# Substitutions in a nanobody designed against a formylmethanofuran dehydrogenase subunit E domain-containing protein

Target, a formylmethanofuran dehydrogenase subunit E domain-containing protein from unclassified Candidatus Omnitrophota: MDKKELLKAGIRFHGHLGPYLVLGLLAGGIALKKLNCKKHFGVKVKVYGATEKPKSCLIDGLQLSTGATFGKGNILKVPAKKIKIAVSNTMNNKKLEVSLKAGLVERLSAAKTHRDSEELALDLYKSEPSVLFKLT

Starting nanobody, numbered sequentially along the chain: QVQLQESGGGLVQAGGSLRLSCAASGSISRKYNMGWYRQAPGKEREFVAGIIRDYLEFYADSVKGRFTISRDNDTVYLQMNSLKPEDTAVYYCAAASSSNVEDEGLIDYWGQGTQVTVSS

A model of the two together, with the target as the first chain:
């Protein structure tokens, strides 16, 4: 699925375009590539610090990009102060943690209106993932 | 308050082309996502095309490859090529603060409509 088609699927599923939706789409894609995970059934995801709106919109993006779903029980949310996405390859047990770079956290805090949020979402979706995420 | 005014409708032979325009009152380009819907006689109004900002274009399956939506600030366009008699309808410009432009229920403002008639 190409990059624009994935974003359209995200909007259709989620109901609107927002920055956390986009971050979930991007973070999941990077994590699967780095871990060489099979989408849907070869992956497990734990999402920290995204239990309430608007941060919880990250989970919708992650479900689409990784194929891990609440229905299958391979994505979980965990209370925490900071956003962290822990991804595991279930075939070989390799793991990756995705966190947000400090500059991105500031940009997310500065978006005050619905208009600002849509604009930010598109800017993020066009960005290189290395500008957005810290991988450990 | 947003007011939308369509233009460019008319009568055209099958296989021909038309370009619809929608001018919006005020500066709406930064606040609203835009789209086109159409309604044939005796049918429900249906989505035709939509655009989020200047980046993401959506099309109904029935018009993919033939119609192109584009936007220049407060004006949205629908280029309609390879027109068929079944494209005959009143075409409505639509504006939504929502990015889900395919959902008719989330459209905030509608134009008055412009008639497109495609003769066989």
């Amino acid at each position: 699925m190409d990059k624009k088609e994935l974003l359209k699927a995200g909007i259709r599923f989620h109901g609107h375009l927002g920055p956390y939706l986009v971050l979930g789409l991007l973070a999941g894609g990077i994590a699967l590539k780095k871990l060489n995970c099979k989408k849907h059934f070869g992956v497990k995801v734990k999402v920290y610090g995204a239990t309430e709106k608007p941060k919880s919109c990250l989970i919708d993006g992650l479900q689409l990009s990784t194929g891990a779903t609440f229905g299958k029980g391979n994505i979980l949310k965990v209370p925490a102060k900071k956003i962290k996405i822990a991804v595991s390859n279930t075939m070989n047990n390799k793991k990756l943690e995705v966190s947000l770079k400090a500059g991105l956290v500031e940009r997310l805090s500065a978006a005050k209106t619905h208009r600002d949020s849509e604009e930010l979402a598109l800017d993020l979706y066009k960005s290189e993932p290395s500008v957005l995420f810290k991988l450990t | 308050q947003v007011q939308l005014q369509e233009s460019g409708g008319g009568l055209v032979q099958a296989g021909g082309s038309l370009r619809l325009s929608c001018a919006a009152s005020g500066s709406i380009s930064r606040k609203y996502n835009m789209g086109w819907y159409r309604q044939a006689p005796g049918k429900e109004r249906e989505f035709v095309a939509g655009i989020i900002r200047d980046y993401l274009e959506f099309y109904a399956d029935s018009v993919k490859g033939r119609f192109t939506i584009s936007r220049d600030n407060d004006t949205v366009y629908l280029q309609m090529n390879s027109l068929k008699p079944e494209d005959t309808a009143v075409y409505y410009c639509a504006a939504a603060s929502s990015s889900n432009v395919e959902d008719e229920g989330l459209i905030d403002y509608w134009g008055q409509g412009t008639q497109v008639t495609v003769s066989s």

All structures and effects on binding were computed by a predictive model, and none was measured.

## 1. R30Y + L56V

R30Y + L56V scored below the starting design, which remained the reference. In CDR1, Tyr30 kept the backbone hydrogen bond to target Arg115 but lost the arginine's salt bridge to Glu119. In CDR2, the shorter Val56 packed against target Lys8 and Leu7 but no longer reached Lys4. Either loss may have contributed.

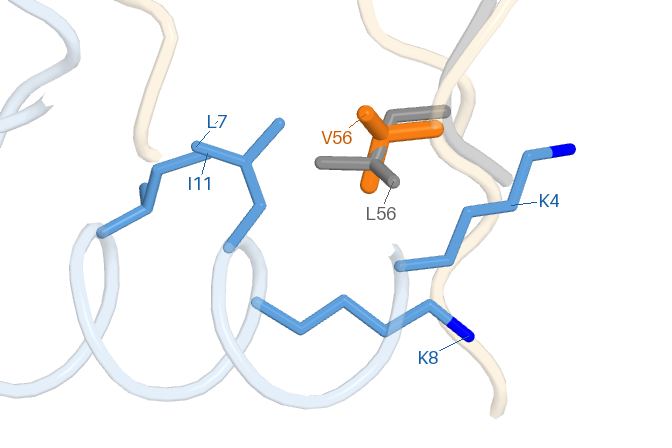
L56V near target Lys4, Leu7, Lys8 and Ile11, with the old side chain gray, the new one orange and target residues blue. Here and below, any dashes link polar atoms that lie close in one sampled model; the description keeps to bonds found in a majority of the models.

## 2. S97D

S97D, in CDR3, was predicted to be neutral and was not retained. Ser97 had grazed target His114 and Glu118, whereas Asp97 formed a salt bridge with Arg115. Binder Lys31 also gained packing against that arginine, but binder Arg30 lost its backbone hydrogen bond to it, possibly offsetting the gains.

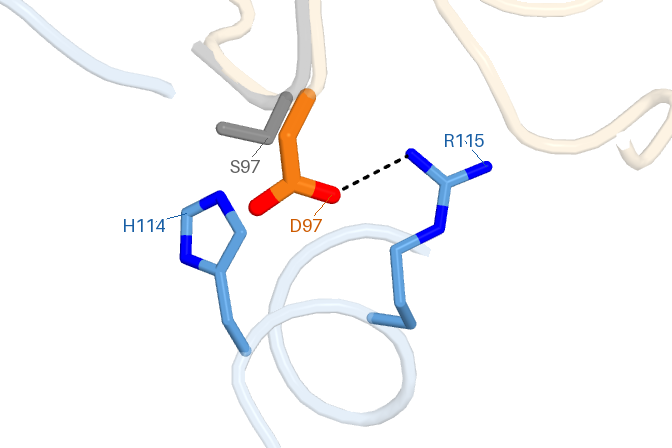
S97D beside target His114 and Arg115.

## 3. S99K

S99K left predicted affinity about level, and the reference stood. Ser99 had packed against target His16 and Leu17 and hydrogen-bonded to the Leu17 backbone, while Lys99 made no stable contact. New packing of binder Asn100 on target Ile11, and of binder Glu102 on target Arg12, may have compensated.

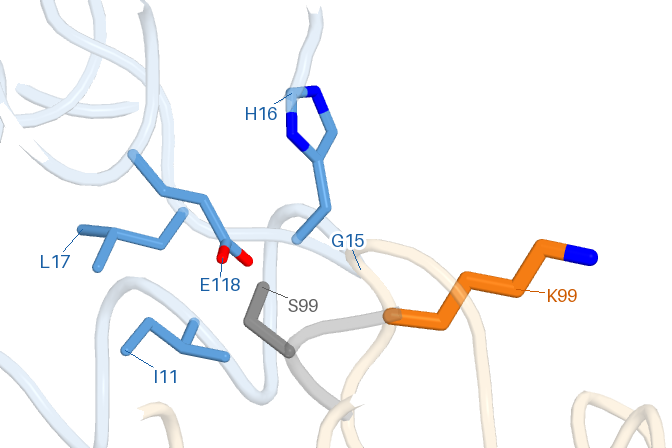
S99K with target Ile11, Gly15, His16, Leu17 and Glu118.

## 4. N100L

With N100L, predicted affinity rose sharply, and this candidate became the reference. The polar Asn100 of CDR3 had only brushed target Ile11 and Gly15, whereas Leu100 packed against both. A similarly sized hydrocarbon side chain probably suited this nonpolar patch because it could be buried without stripping water from an amide.

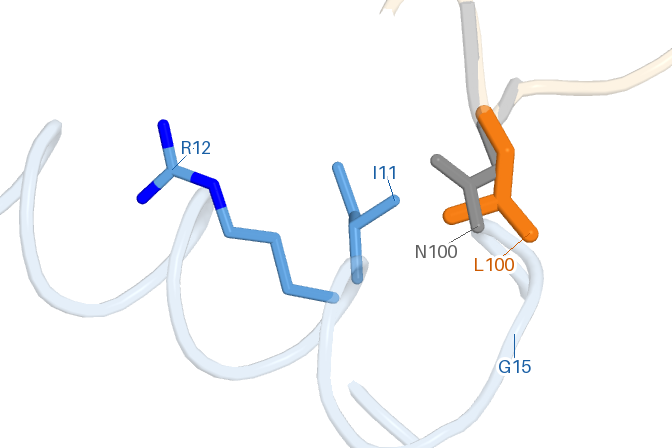
N100L beside target Ile11, Arg12 and Gly15.

## 5. F58I

F58I was inferior by the score and was discarded. Phe58, in CDR2, had lain against target Lys8 and Arg12, but Ile58 reached only Lys8. A flat aromatic ring may cover these long, cationic side chains better than a branched aliphatic group. New packing of binder Tyr55 on target Leu7 evidently did not compensate.

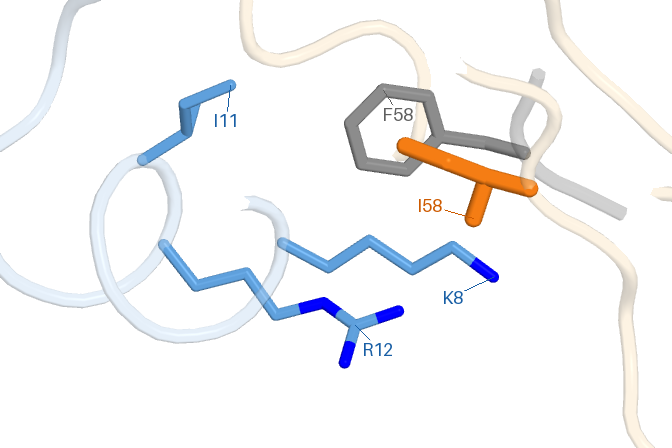
F58I near target Lys8, Ile11 and Arg12.

## 6. A96L + S98G

A96L + S98G was predicted to be beneficial and became the reference, carrying Leu100 forward. Neither alanine nor leucine at CDR3 position 96 contacted the target stably, and Gly98, like Ser98, only skimmed target Glu118. The contacts did not explain the gain. An altered loop conformation was possible, but neither substitution could be credited individually.

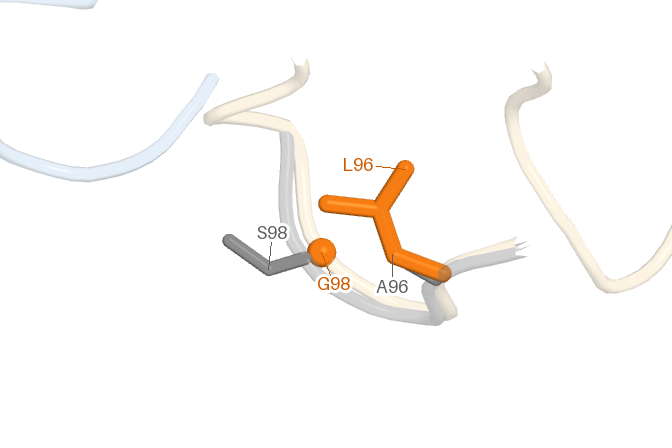
S98G + A96L, with no target residue close enough to be drawn.

## 7. Y55N + L56T

Y55N + L56T scored far below the reference and was dropped. Tyr55 had packed against target Lys4, Leu122 and Lys126, with a backbone hydrogen bond to Lys4, while Leu56 had covered Lys4, Leu7 and Lys8. The candidate could not be placed reliably on the target, perhaps because the smaller, polar replacements removed too much hydrophobic surface from CDR2.

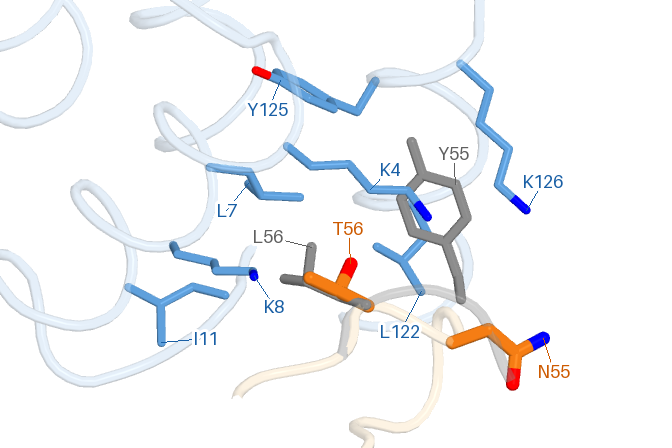
L56T + Y55N laid onto the earlier design's pose, near target Lys4, Leu7, Lys8, Leu122 and Lys126.

## 8. K31S + S97D

K31S + S97D was neutral by the score, leaving the reference in place. Binder position 31 stayed at the fringe of target Arg115. Ser97 had also grazed that arginine, but Asp97 made no stable contact, so the salt bridge of candidate 2 did not recur. Binder Arg53 lost its packing on target Glu119 without evident cost.

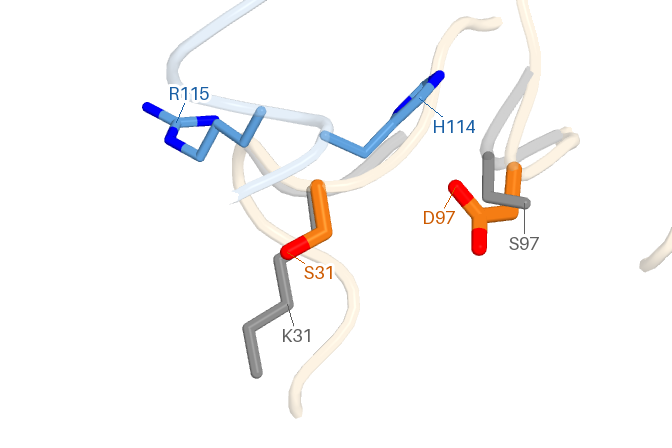
K31S + S97D near target His114 and Arg115.

## 9. F58Y

F58Y lowered predicted affinity and was not kept. Tyr58 packed against target Lys8 and Arg12 just as phenylalanine had, so the contacts did not account for the decline. Aromatic character alone was apparently insufficient, and the added hydroxyl may have been poorly accommodated.

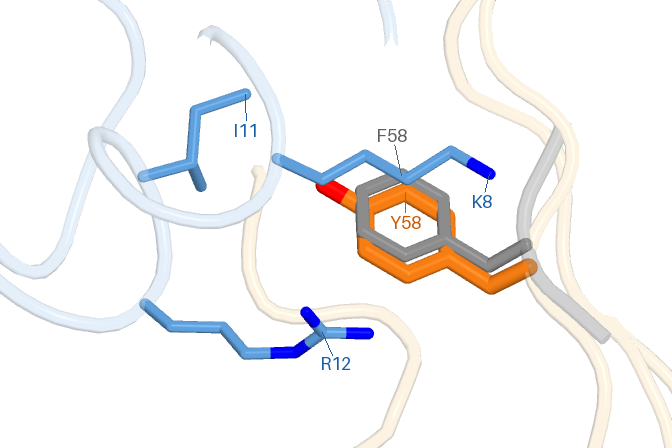
F58Y beside target Lys8, Ile11 and Arg12.

## 10. I52W + Y55E + S99M

I52W + Y55E + S99M was predicted to be strongly deleterious and was rejected. In the reference, CDR2 residue Ile52 packed against target Glu118, Tyr55 spanned Lys4, Leu122 and Lys126, and Ser99 hydrogen-bonded to Glu118 and the Leu17 backbone. No dependable binding orientation emerged for the candidate. Crowding by tryptophan, loss of the tyrosine ring or loss of the serine hydroxyl could each have contributed.

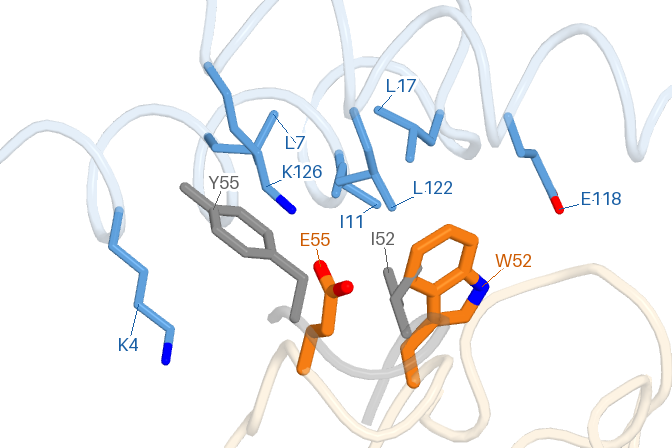
Y55E + I52W among target residues including Lys4, Leu17, Glu118, Leu122 and Lys126.

## 11. N33Q + I52P

Predicted affinity fell steeply with N33Q + I52P, and the reference was kept. Both original residues had engaged target Glu118, Asn33 of CDR1 by a hydrogen bond and Ile52 by packing. The modelled complex was too uncertain to assign new contacts. The longer glutamine may have misplaced the amide, or proline may have distorted CDR2.

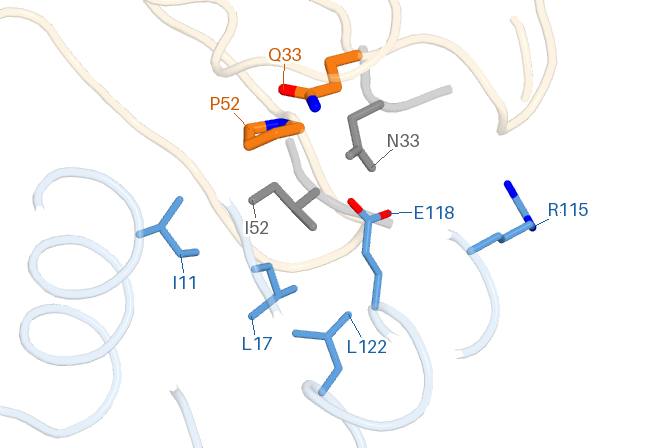
I52P + N33Q near target Ile11, Leu17, Arg115, Glu118 and Leu122.

## 12. I52R + L56Y

I52R + L56Y was markedly inferior by the score and was set aside. Ile52 had rested on target Glu118, and Leu56 on Lys4, Leu7 and Lys8. Although arginine could in principle pair with Glu118, the candidate yielded no reliable complex. One or both larger side chains may have exceeded the available space.

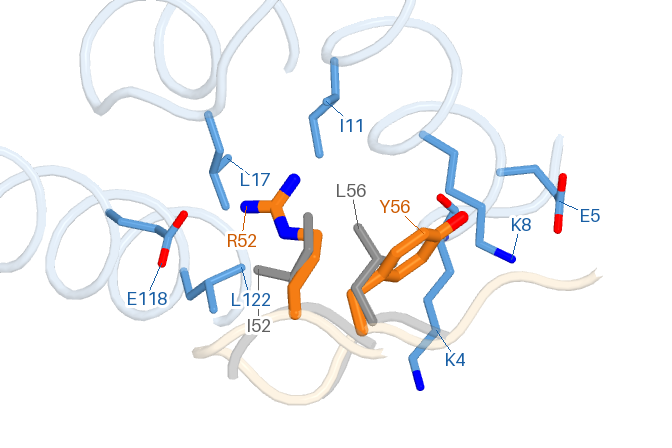
L56Y + I52R laid onto the earlier design's pose, near target Lys4, Lys8, Leu17 and Glu118.

## 13. I28T + K31S + I52V

I28T + K31S + I52V scored about level with the reference and was not adopted. In CDR1, position 28 still had no stable contact, and position 31 remained marginal to target Arg115. Val52 gave up packing on target Glu118 and only grazed Leu17. Binder Arg53 shifted its packing from target Glu119 to Glu118, possibly compensating, and binder Arg30 lost its backbone hydrogen bond to Arg115.

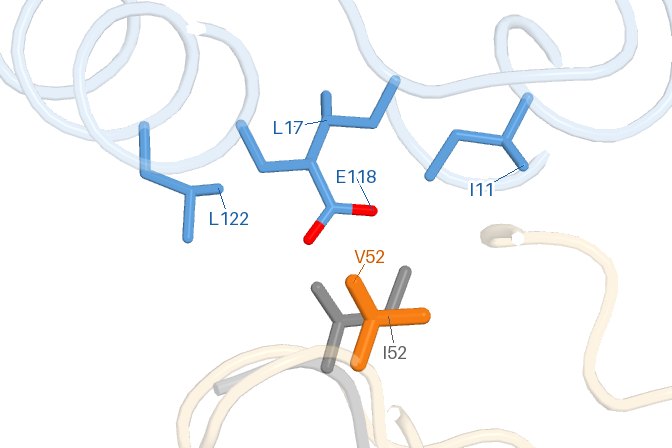
I52V near target Ile11, Leu17, Glu118 and Leu122.

## 14. F58M

F58M was predicted to be highly deleterious and was discarded. Like isoleucine, Met58 retained packing on target Lys8 but lost Arg12. The flexible chain seemed a poor substitute for a rigid ring, although the contacts did not show why it fared worse than isoleucine.

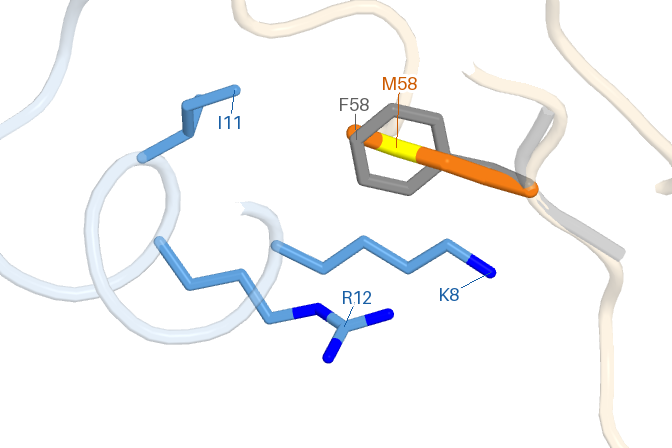
F58M near target Lys8, Ile11 and Arg12.

## 15. Y55E + F58V

Y55E + F58V scored far below the reference, which stood. Glu55 kept packing on target Leu122 and formed a salt bridge with Lys126, but lost the tyrosine's contacts with Lys4. Val58 made only glancing contact with target Lys8 and Arg12. Among other shifts, binder Glu57 lost its salt bridge to Lys4, and binder Asn33 gained a hydrogen bond to Arg115. The new polar contacts apparently could not make up for removing both rings.

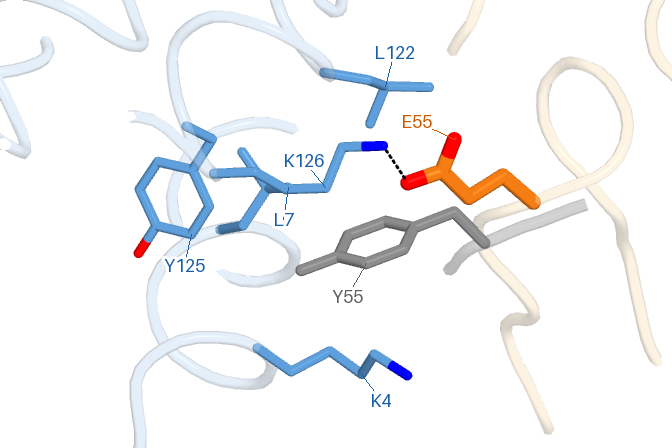
Y55E among target Lys4, Leu7, Leu122, Tyr125 and Lys126.

## 16. R30Y + S97D + L106R

R30Y + S97D + L106R was superior by the score and became the reference. Tyr30 preserved the backbone hydrogen bond to target Arg115. Unlike in candidate 1, Arg30 had no salt bridge to lose. Asp97 grazed target His114 where serine had grazed Arg115, and CDR3 position 106 made no stable contact before or after. These contacts neither explained the gain nor singled out a substitution.

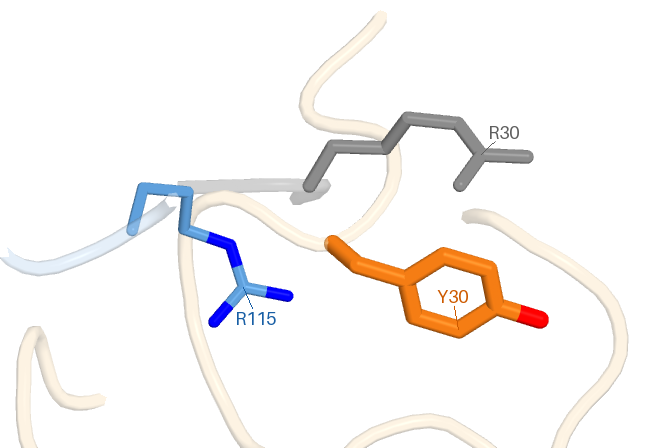
R30Y beside target Arg115.

## Best design and target preferences

Candidate 16 was the best overall, scoring far above the start with a confidently predicted interface. It carried R30Y + A96L + S97D + S98G + N100L + L106R.

Final sequence: QVQLQESGGGLVQAGGSLRLSCAASGSISYKYNMGWYRQAPGKEREFVAGIIRDYLEFYADSVKGRFTISRDNDTVYLQMNSLKPEDTAVYYCAALDGSLVEDEGRIDYWGQGTQVTVSS

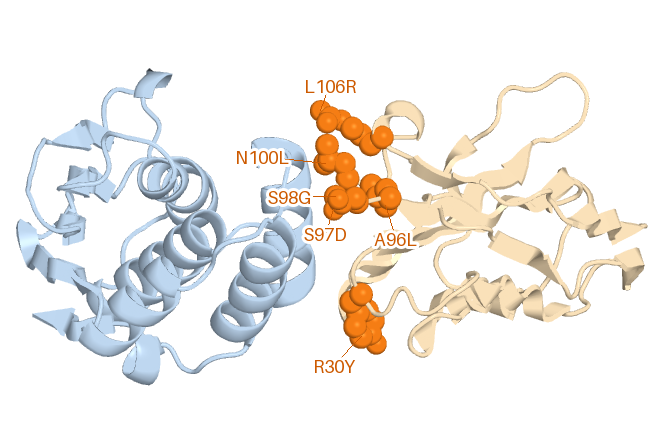
The final complex, with the target pale blue, the binder pale orange and side chains that differ from the start as orange spheres.

The predictions favored hydrophobic packing by CDR2 and CDR3. Leucine at binder position 100, against target Ile11 and Gly15, gave the only gain traceable to a single substitution. Phenylalanine at 58, against target Lys8 and Arg12, was superior to every alternative tried. Tyr55 and Leu56, covering the target surface from Lys4 to Leu122 and Lys126, also appeared worth preserving, as did a compact aliphatic residue at 52, though these positions were altered only in combinations.

Polar contacts completed the modelled interface. Binder Asn33 and Ser99 hydrogen-bonded to target Glu118, and binder Arg53, Glu57 and Glu102 formed salt bridges with target Glu119, Lys4 and Arg12, respectively. Positions 28, 31, 97 and 99 tolerated some change. The predictions disfavored combinations that placed bulky residues or proline at 52, made 55 small or acidic, or replaced Leu56. New salt bridges brought no clear predicted benefit and appeared a poor exchange for aromatic packing.